# An antibody Fv against a DUF503 protein

The surface covered by this antibody belongs to a DUF503 domain-containing protein from Chloroflexota. It comprises a helical face bearing aromatic and charged side chains, the loop leading into it, and neighboring strands. All structures and binding changes described here were computed, and none was observed in an experiment.

Target sequence: MQVLVFKIKIRLHDSRSLKNKRQFVKSTSTVIQKKFNVSIAEVEDQDLWQLATFGISISGNSSYHLRSQIFNIVKLIEESKENISIIDSYEEILTGF

Starting design: VH: EVQLQQSGPELVKPGASVKVSCKASGYISRLGDFYWVKQSHGKSLEWIGYITHLTGSTSYNQKFKGKATLTVDKSSSTAFMHLNSLTSEDSAVYYCARIELEEPFSKNYWGQGTSVTVSS VL: DIVLTQSPASLAVSLGQRATISCKASQSLYYNGYNYLNWYQQKPGQPPKLLIYAASYLDSAIPARFSGSGSGTDFTLNIHPVQEEDAATYYCQQLFNPPYTFGGGTKLEIK

Folding the sequences together gives this model.
């Protein structure tokens, strides 16, 4: 068994309020949860208007497949109609379970 | 079309270090990996490890831990492999490859190879 | 580590005949509809060239005389009809889990 952990920090260039950011977080999390079998939550910068940081975890038995799921999630985020930039990311695969 | 250009051949003495570069040009997704592969003369291919373009995350074949160190310059799309404490067993052609992670499709691109020769 | 065993180590095939190359994995490479195995061709002095991905999918620009089959642990590369330019060494590689190991290679000669 393997667990992929992924953290991604996104700048929201057009966000003008905490409400705007929280709407983005909720909408994005909902779409990702509908399309992918993953755990996702906002894990940092909760009080910042223009930053959203997601933590994502996925379990499985193929590292290549797990990383392919992250590829598709990031692509989905980048193809959103929102004016955003990915400013940082972190990935680790935990093995040996 | 993606093209990978590797640095030129290296002739070095035992105990030295080398740094091999691999520059990706053309349209590339930042969501792919740079893989490194060793091929000793007349031998099969050995997978060394990968470094993720987007995150800089690495995975190493245990055989090459401590021997190889992988880094990436994200802005220039250039991957590097540093080999330390070289012996004659490190003499080989080293390839970089770019592999996109998008299932079900797989695209991979290979560099031309870098010959490393360790001689006394 | 996942071990890939190729057979034969070498073969000689007449022009126009069928070449069959086997790759056996020490564990299943199947997950969620895909087999995580690639086939490569390598000619002397050149990098490997992708022929087949996900066990059976032909890479673009690769002639249809190349085909891949198999699932789980047993995989086959077929070349039919064999042509002069097919003289090369062929490798399988698993992309299921790191280290992403290769088979030992199979040298194809045209007799």

Residues are numbered sequentially along each chain, without an antibody numbering scheme. Each step was made on the running best and compared with it.

## 1. Light-chain Phe96 to Pro

Replacing light-chain Phe96 with Pro left predicted binding about the same, and Phe stayed. Proline gave up the ring's packing against the target's Asn61 and Ser62, but kept the backbone hydrogen bonds to Ser62 and Ser63 and added one to Tyr64. This part of CDR-L3 appeared to work mainly through its backbone.

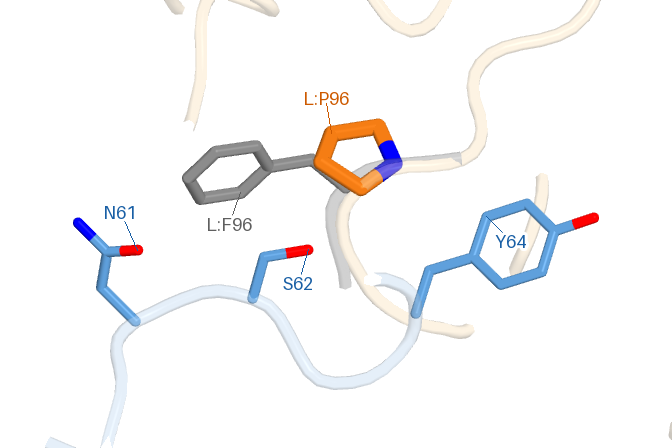
Light-chain Phe96 (old side chain, gray) to Pro (new, orange), with the target's Asn61, Ser62 and Tyr64 (blue). Here and below, any dashes link polar atoms that lie close in one sampled model; the discussion ignores those that don't recur across predictions.

## 2. Heavy-chain Thr52 to Pro

Heavy-chain Thr52 to Pro, in CDR-H2, was favored by the calculation and entered the running best. Threonine had hydrogen-bonded to the target's Arg67. Proline instead rested against Glu91, to which heavy-chain Thr55 gained a hydrogen bond, suggesting a better fit along the strand.

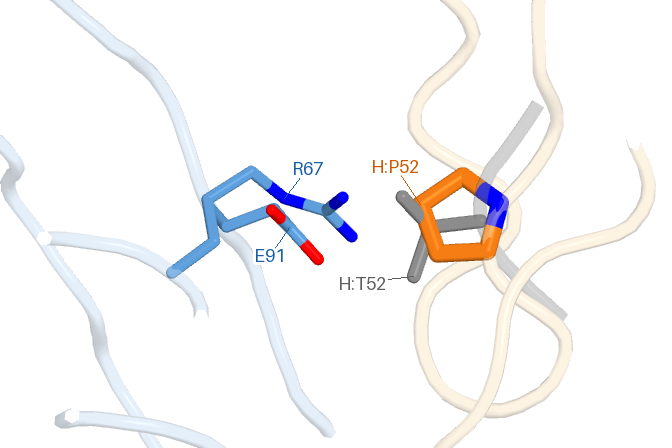
Heavy-chain Thr52 to Pro, with the target's Arg67 and Glu91.

## 3. Heavy-chain Pro52 to Ser

With heavy-chain Pro52 changed to Ser, the modelled interaction got stronger, and Ser was carried forward. Serine only grazed the target's Arg67 and Glu91, and heavy-chain Leu54 lost its packing against Ser89. These contacts did not explain the gain, though a small residue may have let the loop settle more easily.

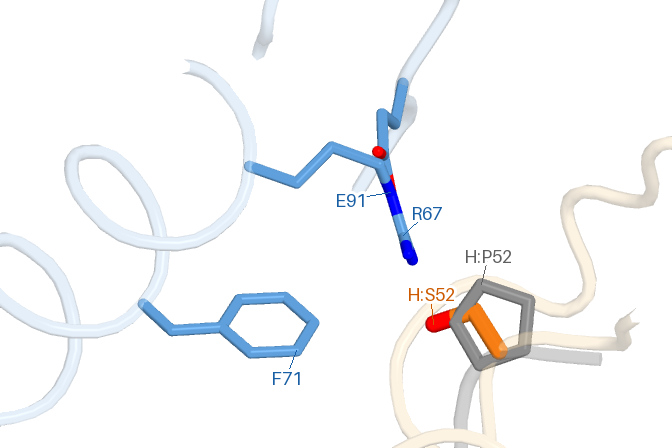
Heavy-chain Pro52 to Ser, with the target's Arg67, Phe71 and Glu91.

## 4. Heavy-chain positions 33, 52 and 54

Heavy-chain Asp33 to Pro, Ser52 to Arg and Leu54 to Tyr were together strongly disfavored by the calculation and discarded. Asp33 had formed a salt bridge with the target's Arg67, and Leu54 had lain against Val74. The variant could not be placed reliably, so its contacts were unknown. Removing an acid and adding a base near Arg67 was a plausible cause.

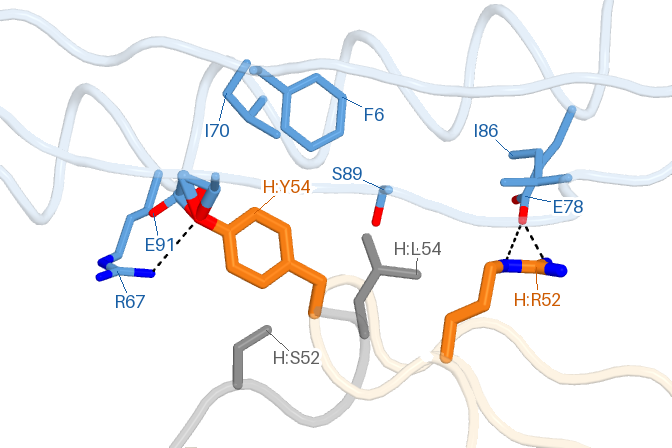
Heavy-chain Leu54 to Tyr and Ser52 to Arg, with target residues including Phe6, Arg67, Ser89 and Glu91.

## 5. Heavy-chain positions 52 and 57, light-chain 96

A variant with heavy-chain Ser52 to Thr, heavy-chain Ser57 to Leu and light-chain Phe96 to Val was predicted to bind more weakly and was dropped. Threonine restored the hydrogen bond to the target's Arg67, leucine reached beyond Glu91 to Ile93, and valine kept the backbone bonds but lost Asn61. Thr52 had trailed earlier, although this combination could not single it out.

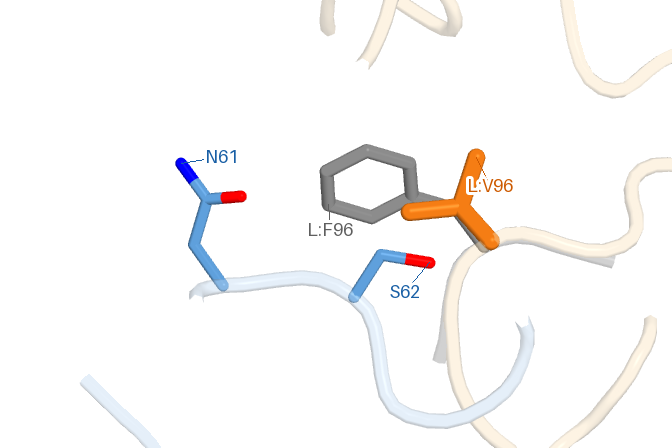
Light-chain Phe96 to Val, with the target's Asn61 and Ser62.

## 6. Heavy-chain Ser29 to Thr

Heavy-chain Ser29 to Thr made little computed difference and was not kept. Neither residue held a steady contact from this CDR-H1 position. Elsewhere, heavy-chain Ser106 gained a hydrogen bond to the target's Tyr64, without evident benefit.

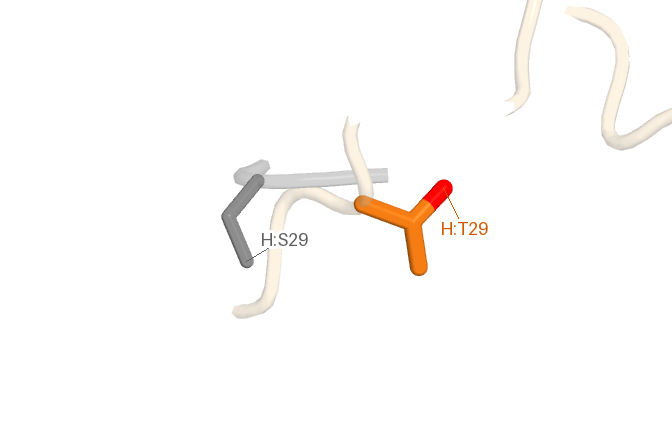
Heavy-chain Ser29 to Thr, with no target residue near enough to be drawn.

## 7. Heavy-chain Phe105 to Pro

The replacement of heavy-chain Phe105 with Pro was computed to be favorable and joined the running best. Phenylalanine had only brushed the target's Tyr64, whereas proline packed against it, as prolines often do with aromatic rings. The backbone of heavy-chain Glu102 also gained a hydrogen bond to Tyr64. This closer CDR-H3 fit apparently outweighed losing Glu102's salt bridge with the target's Lys75 and light-chain Tyr36's contacts with the target's His65.

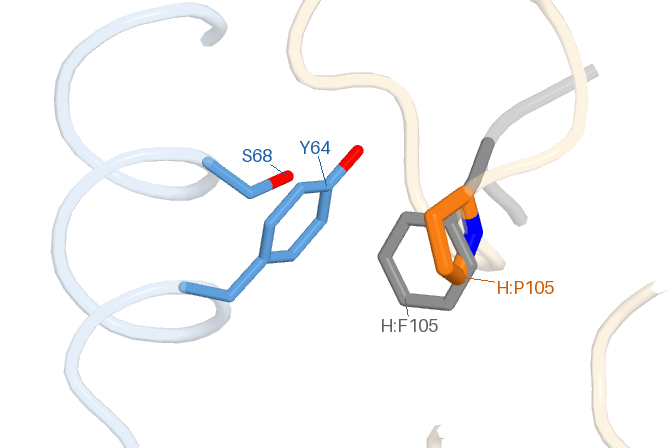
Heavy-chain Phe105 to Pro, with the target's Tyr64 and Ser68.

## 8. Light-chain Tyr31 to Phe

Light-chain Tyr31 to Phe, in CDR-L1, was computed to be roughly neutral, so Tyr remained. The ring still met the target's His65 but no longer Asn61, suggesting that the hydroxyl contributed little.

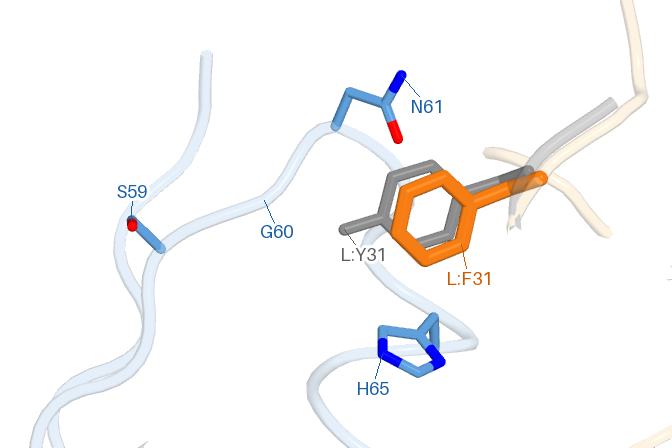
Light-chain Tyr31 to Phe, with target residues including Asn61 and His65.

## 9. Heavy-chain positions 33 and 101, light-chain 96

When heavy-chain Asp33 became Glu, heavy-chain Leu101 became Met and light-chain Phe96 became Tyr, the modelled interaction got weaker, and none was retained. Glutamate preserved the salt bridge with the target's Arg67, and tyrosine reproduced phenylalanine's contacts. Methionine covered Tyr64, Arg67 and Phe71 as leucine had, but lacked the backbone hydrogen bond to Ser68. That loss, or the longer acid, may have been responsible.

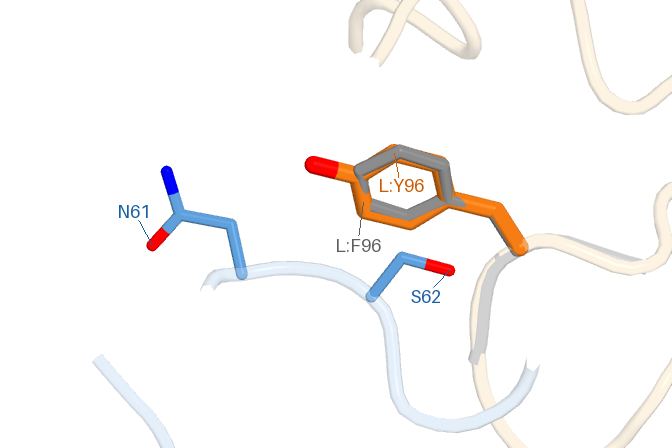
Light-chain Phe96 to Tyr, with the target's Asn61 and Ser62.

## 10. Heavy-chain Asp33 to Pro

With heavy-chain Asp33 to Pro alone, the design was predicted to bind far more weakly, and Asp stayed. The salt bridge with the target's Arg67 vanished. Heavy-chain Leu31 also left the target's Phe71 and Val74, and heavy-chain Leu54 left Phe6. Proline probably both removed a charge anchor and distorted CDR-H1, which could account for much of step 4.

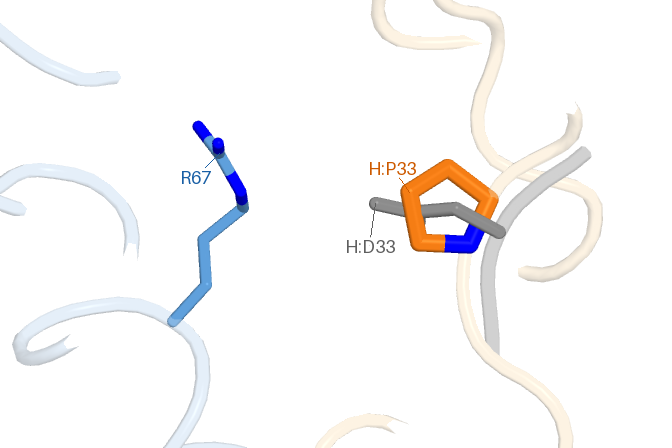
Heavy-chain Asp33 to Pro, with the target's Arg67.

## 11. Heavy-chain positions 54, 57 and 105

The combination of heavy-chain Leu54 to Tyr, Ser57 to Gly and Pro105 to Glu was computed to be highly unfavorable and was set aside. Tyrosine traded the target's Phe6 for Val74, Ile86 and Ser89, while glycine lost Glu91. Glutamate failed to engage Tyr64, and heavy-chain Glu102 reverted from that residue to Lys75. Undoing the fit from step 7 probably contributed, though no replacement was isolated.

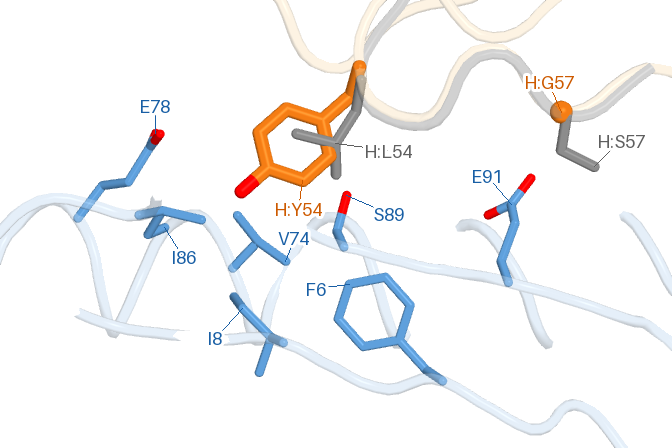
Heavy-chain Leu54 to Tyr and Ser57 to Gly, with target residues including Phe6, Val74, Ile86, Ser89 and Glu91.

## 12. Light-chain Asn97 to Asp

The modelled interaction hardly changed with light-chain Asn97 to Asp, and Asn was retained. The similarly shaped aspartate kept the hydrogen bonds to the target's Gln2 and Ser63. Lacking an amide donor, it lost the bond to the Asn61 backbone, apparently at little cost.

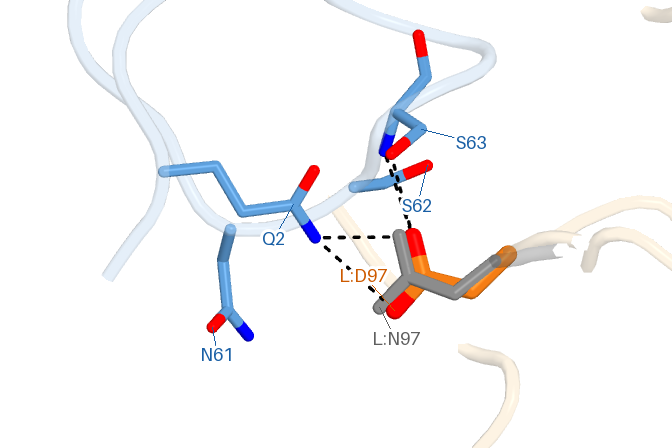
Light-chain Asn97 to Asp, with the target's Gln2, Asn61, Ser62 and Ser63.

## 13. Heavy-chain Glu103 to Tyr

The calculation disfavored heavy-chain Glu103 to Tyr, leaving the running best unchanged. Glutamate had hydrogen-bonded to the target's His65 and nestled against His65 and Ser68; tyrosine merely skimmed Ser68. Heavy-chain Leu101 and Glu102 also lost their backbone bonds to the helix, so the acid seemed to help hold CDR-H3 in place.

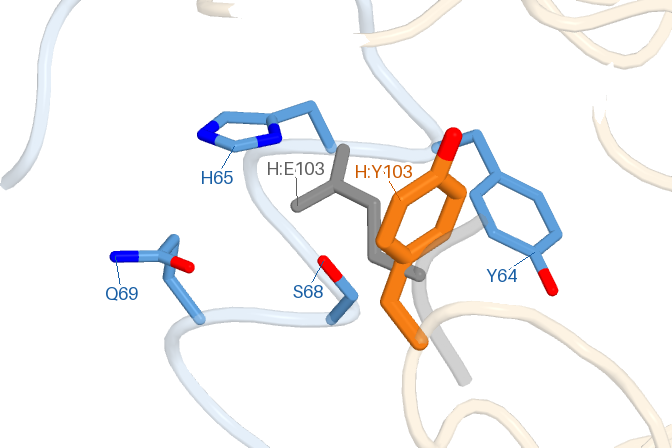
Heavy-chain Glu103 to Tyr, with the target's Tyr64, His65, Ser68 and Gln69.

## 14. Heavy-chain positions 30, 35 and 57

Heavy-chain Arg30 to Lys, Tyr35 to Met and Ser57 to Tyr together left predicted binding essentially level and were not adopted. The salt bridge from position 30 to the target's Glu78 disappeared, as did position 35's faint contact with Tyr64. The new Tyr57 spread across the target's Glu91, Glu92 and Ile93. Gains and losses may have cancelled, or all may have been minor.

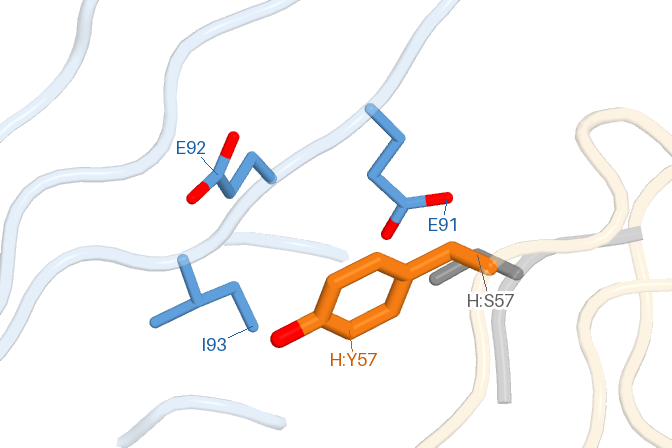
Heavy-chain Ser57 to Tyr, with the target's Glu91, Glu92 and Ile93.

## 15. Heavy-chain positions 53 and 101, light-chain 31

With heavy-chain His53 to Glu, heavy-chain Leu101 to Pro and light-chain Tyr31 to Gln, the design was predicted to bind more tightly and became the running best. Position 53 had no steady contact before or after. Proline gave up the target's Tyr64 and Arg67 but kept Phe71 and the backbone bond to Ser68, while heavy-chain Glu100 gained contact with Phe71. Glutamine replaced ring packing with a hydrogen bond to the target's Asn61, and light-chain Asn32 gained one to His65. A stiffer CDR-H3 or a better polar match in CDR-L1 could have helped, but their shares could not be separated.

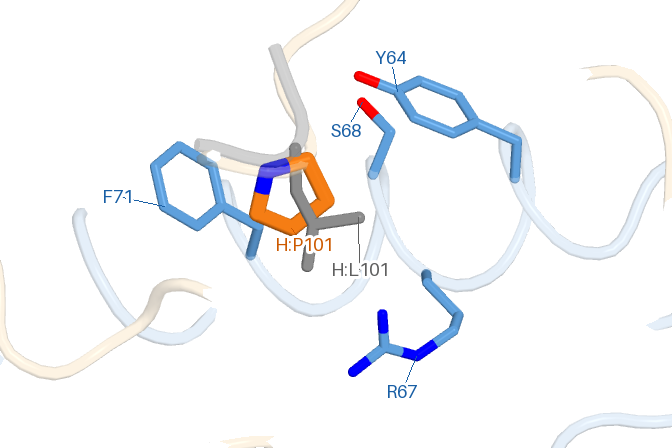
Heavy-chain Leu101 to Pro, with the target's Tyr64, Arg67, Ser68 and Phe71.

## 16. Heavy-chain positions 50 and 105, light-chain 98

The modelled interaction got much weaker with heavy-chain Tyr50 to Asn, heavy-chain Pro105 to Lys and light-chain Pro98 to Gly, and all were discarded. Tyrosine had flanked and hydrogen-bonded the target's Arg67, which asparagine no longer engaged. Lysine lost Tyr64, and glycine scarcely reached Ser63. As in step 11, heavy-chain Glu102 swapped the target's Tyr64 for Lys75. Any of these losses could have mattered.

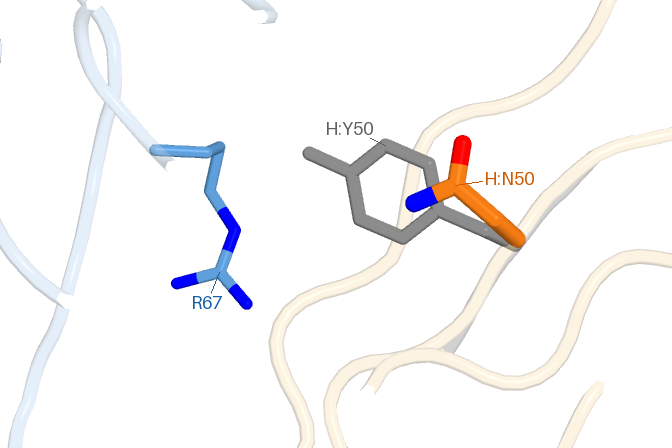
Heavy-chain Tyr50 to Asn, with the target's Arg67.

## 17. Light-chain Gln31 to Leu

Light-chain Gln31 to Leu was neither favored nor disfavored by the calculation, and Gln stayed. Leucine exchanged the hydrogen bond to the target's Asn61 for packing against His65, which light-chain Asn32 released. The position seemed to tolerate polar and nonpolar contacts alike.

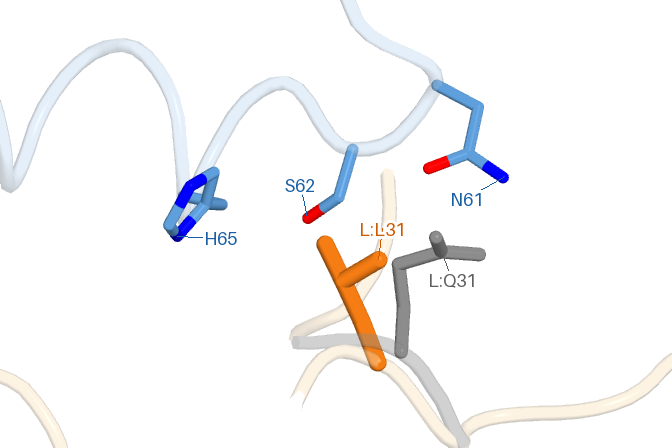
Light-chain Gln31 to Leu, with the target's Asn61, Ser62 and His65.

## The resulting design

The best design overall came from step 15. It differed from the start by heavy-chain Ser52, Glu53, Pro101 and Pro105 and light-chain Gln31, and was predicted to bind far more tightly, with a confidently modelled interface.

Final design: VH: EVQLQQSGPELVKPGASVKVSCKASGYISRLGDFYWVKQSHGKSLEWIGYISELTGSTSYNQKFKGKATLTVDKSSSTAFMHLNSLTSEDSAVYYCARIEPEEPPSKNYWGQGTSVTVSS VL: DIVLTQSPASLAVSLGQRATISCKASQSLYQNGYNYLNWYQQKPGQPPKLLIYAASYLDSAIPARFSGSGSGTDFTLNIHPVQEEDAATYYCQQLFNPPYTFGGGTKLEIK

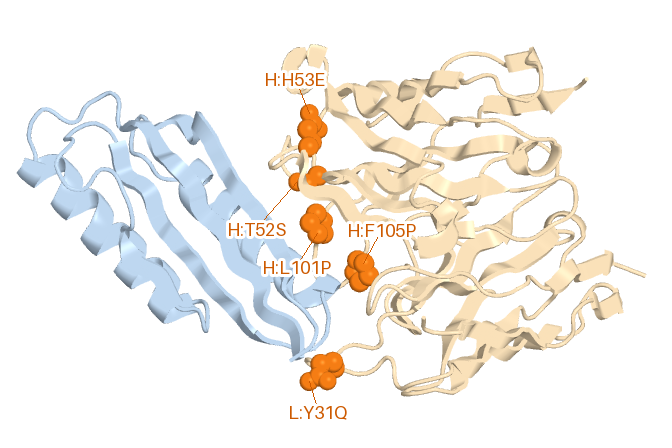
The final complex, with the target pale blue, the binder pale orange and side chains differing from the start as orange spheres.

## What the target wants from a binder

The predictions favored an acid at heavy-chain 33 facing the target's Arg67, with heavy-chain Tyr50 alongside and a small serine at heavy-chain 52. Along the helix, they favored heavy-chain Pro105 against the target's Tyr64 and heavy-chain Glu103 against His65 and Ser68. Heavy-chain Leu31 and Pro101 supplied nonpolar cover for the target's Phe71, although their individual worth was not established.

Light-chain positions 96 and 97 held the start of the helix through backbone and side-chain hydrogen bonds, accepting Phe or Pro and Asn or Asp respectively. Light-chain 31 was also permissive.

The calculation argued against proline at heavy-chain 33 and tyrosine at heavy-chain 103. Charged residues at heavy-chain 105, tyrosine at heavy-chain 54 and loss of heavy-chain Tyr50 were suspect, but appeared only in combinations. Salt bridges to the target's Lys75 and Glu78 seemed dispensable, so the predictions favored a close fit around its Tyr64, His65 and Arg67 over pairing every available charge.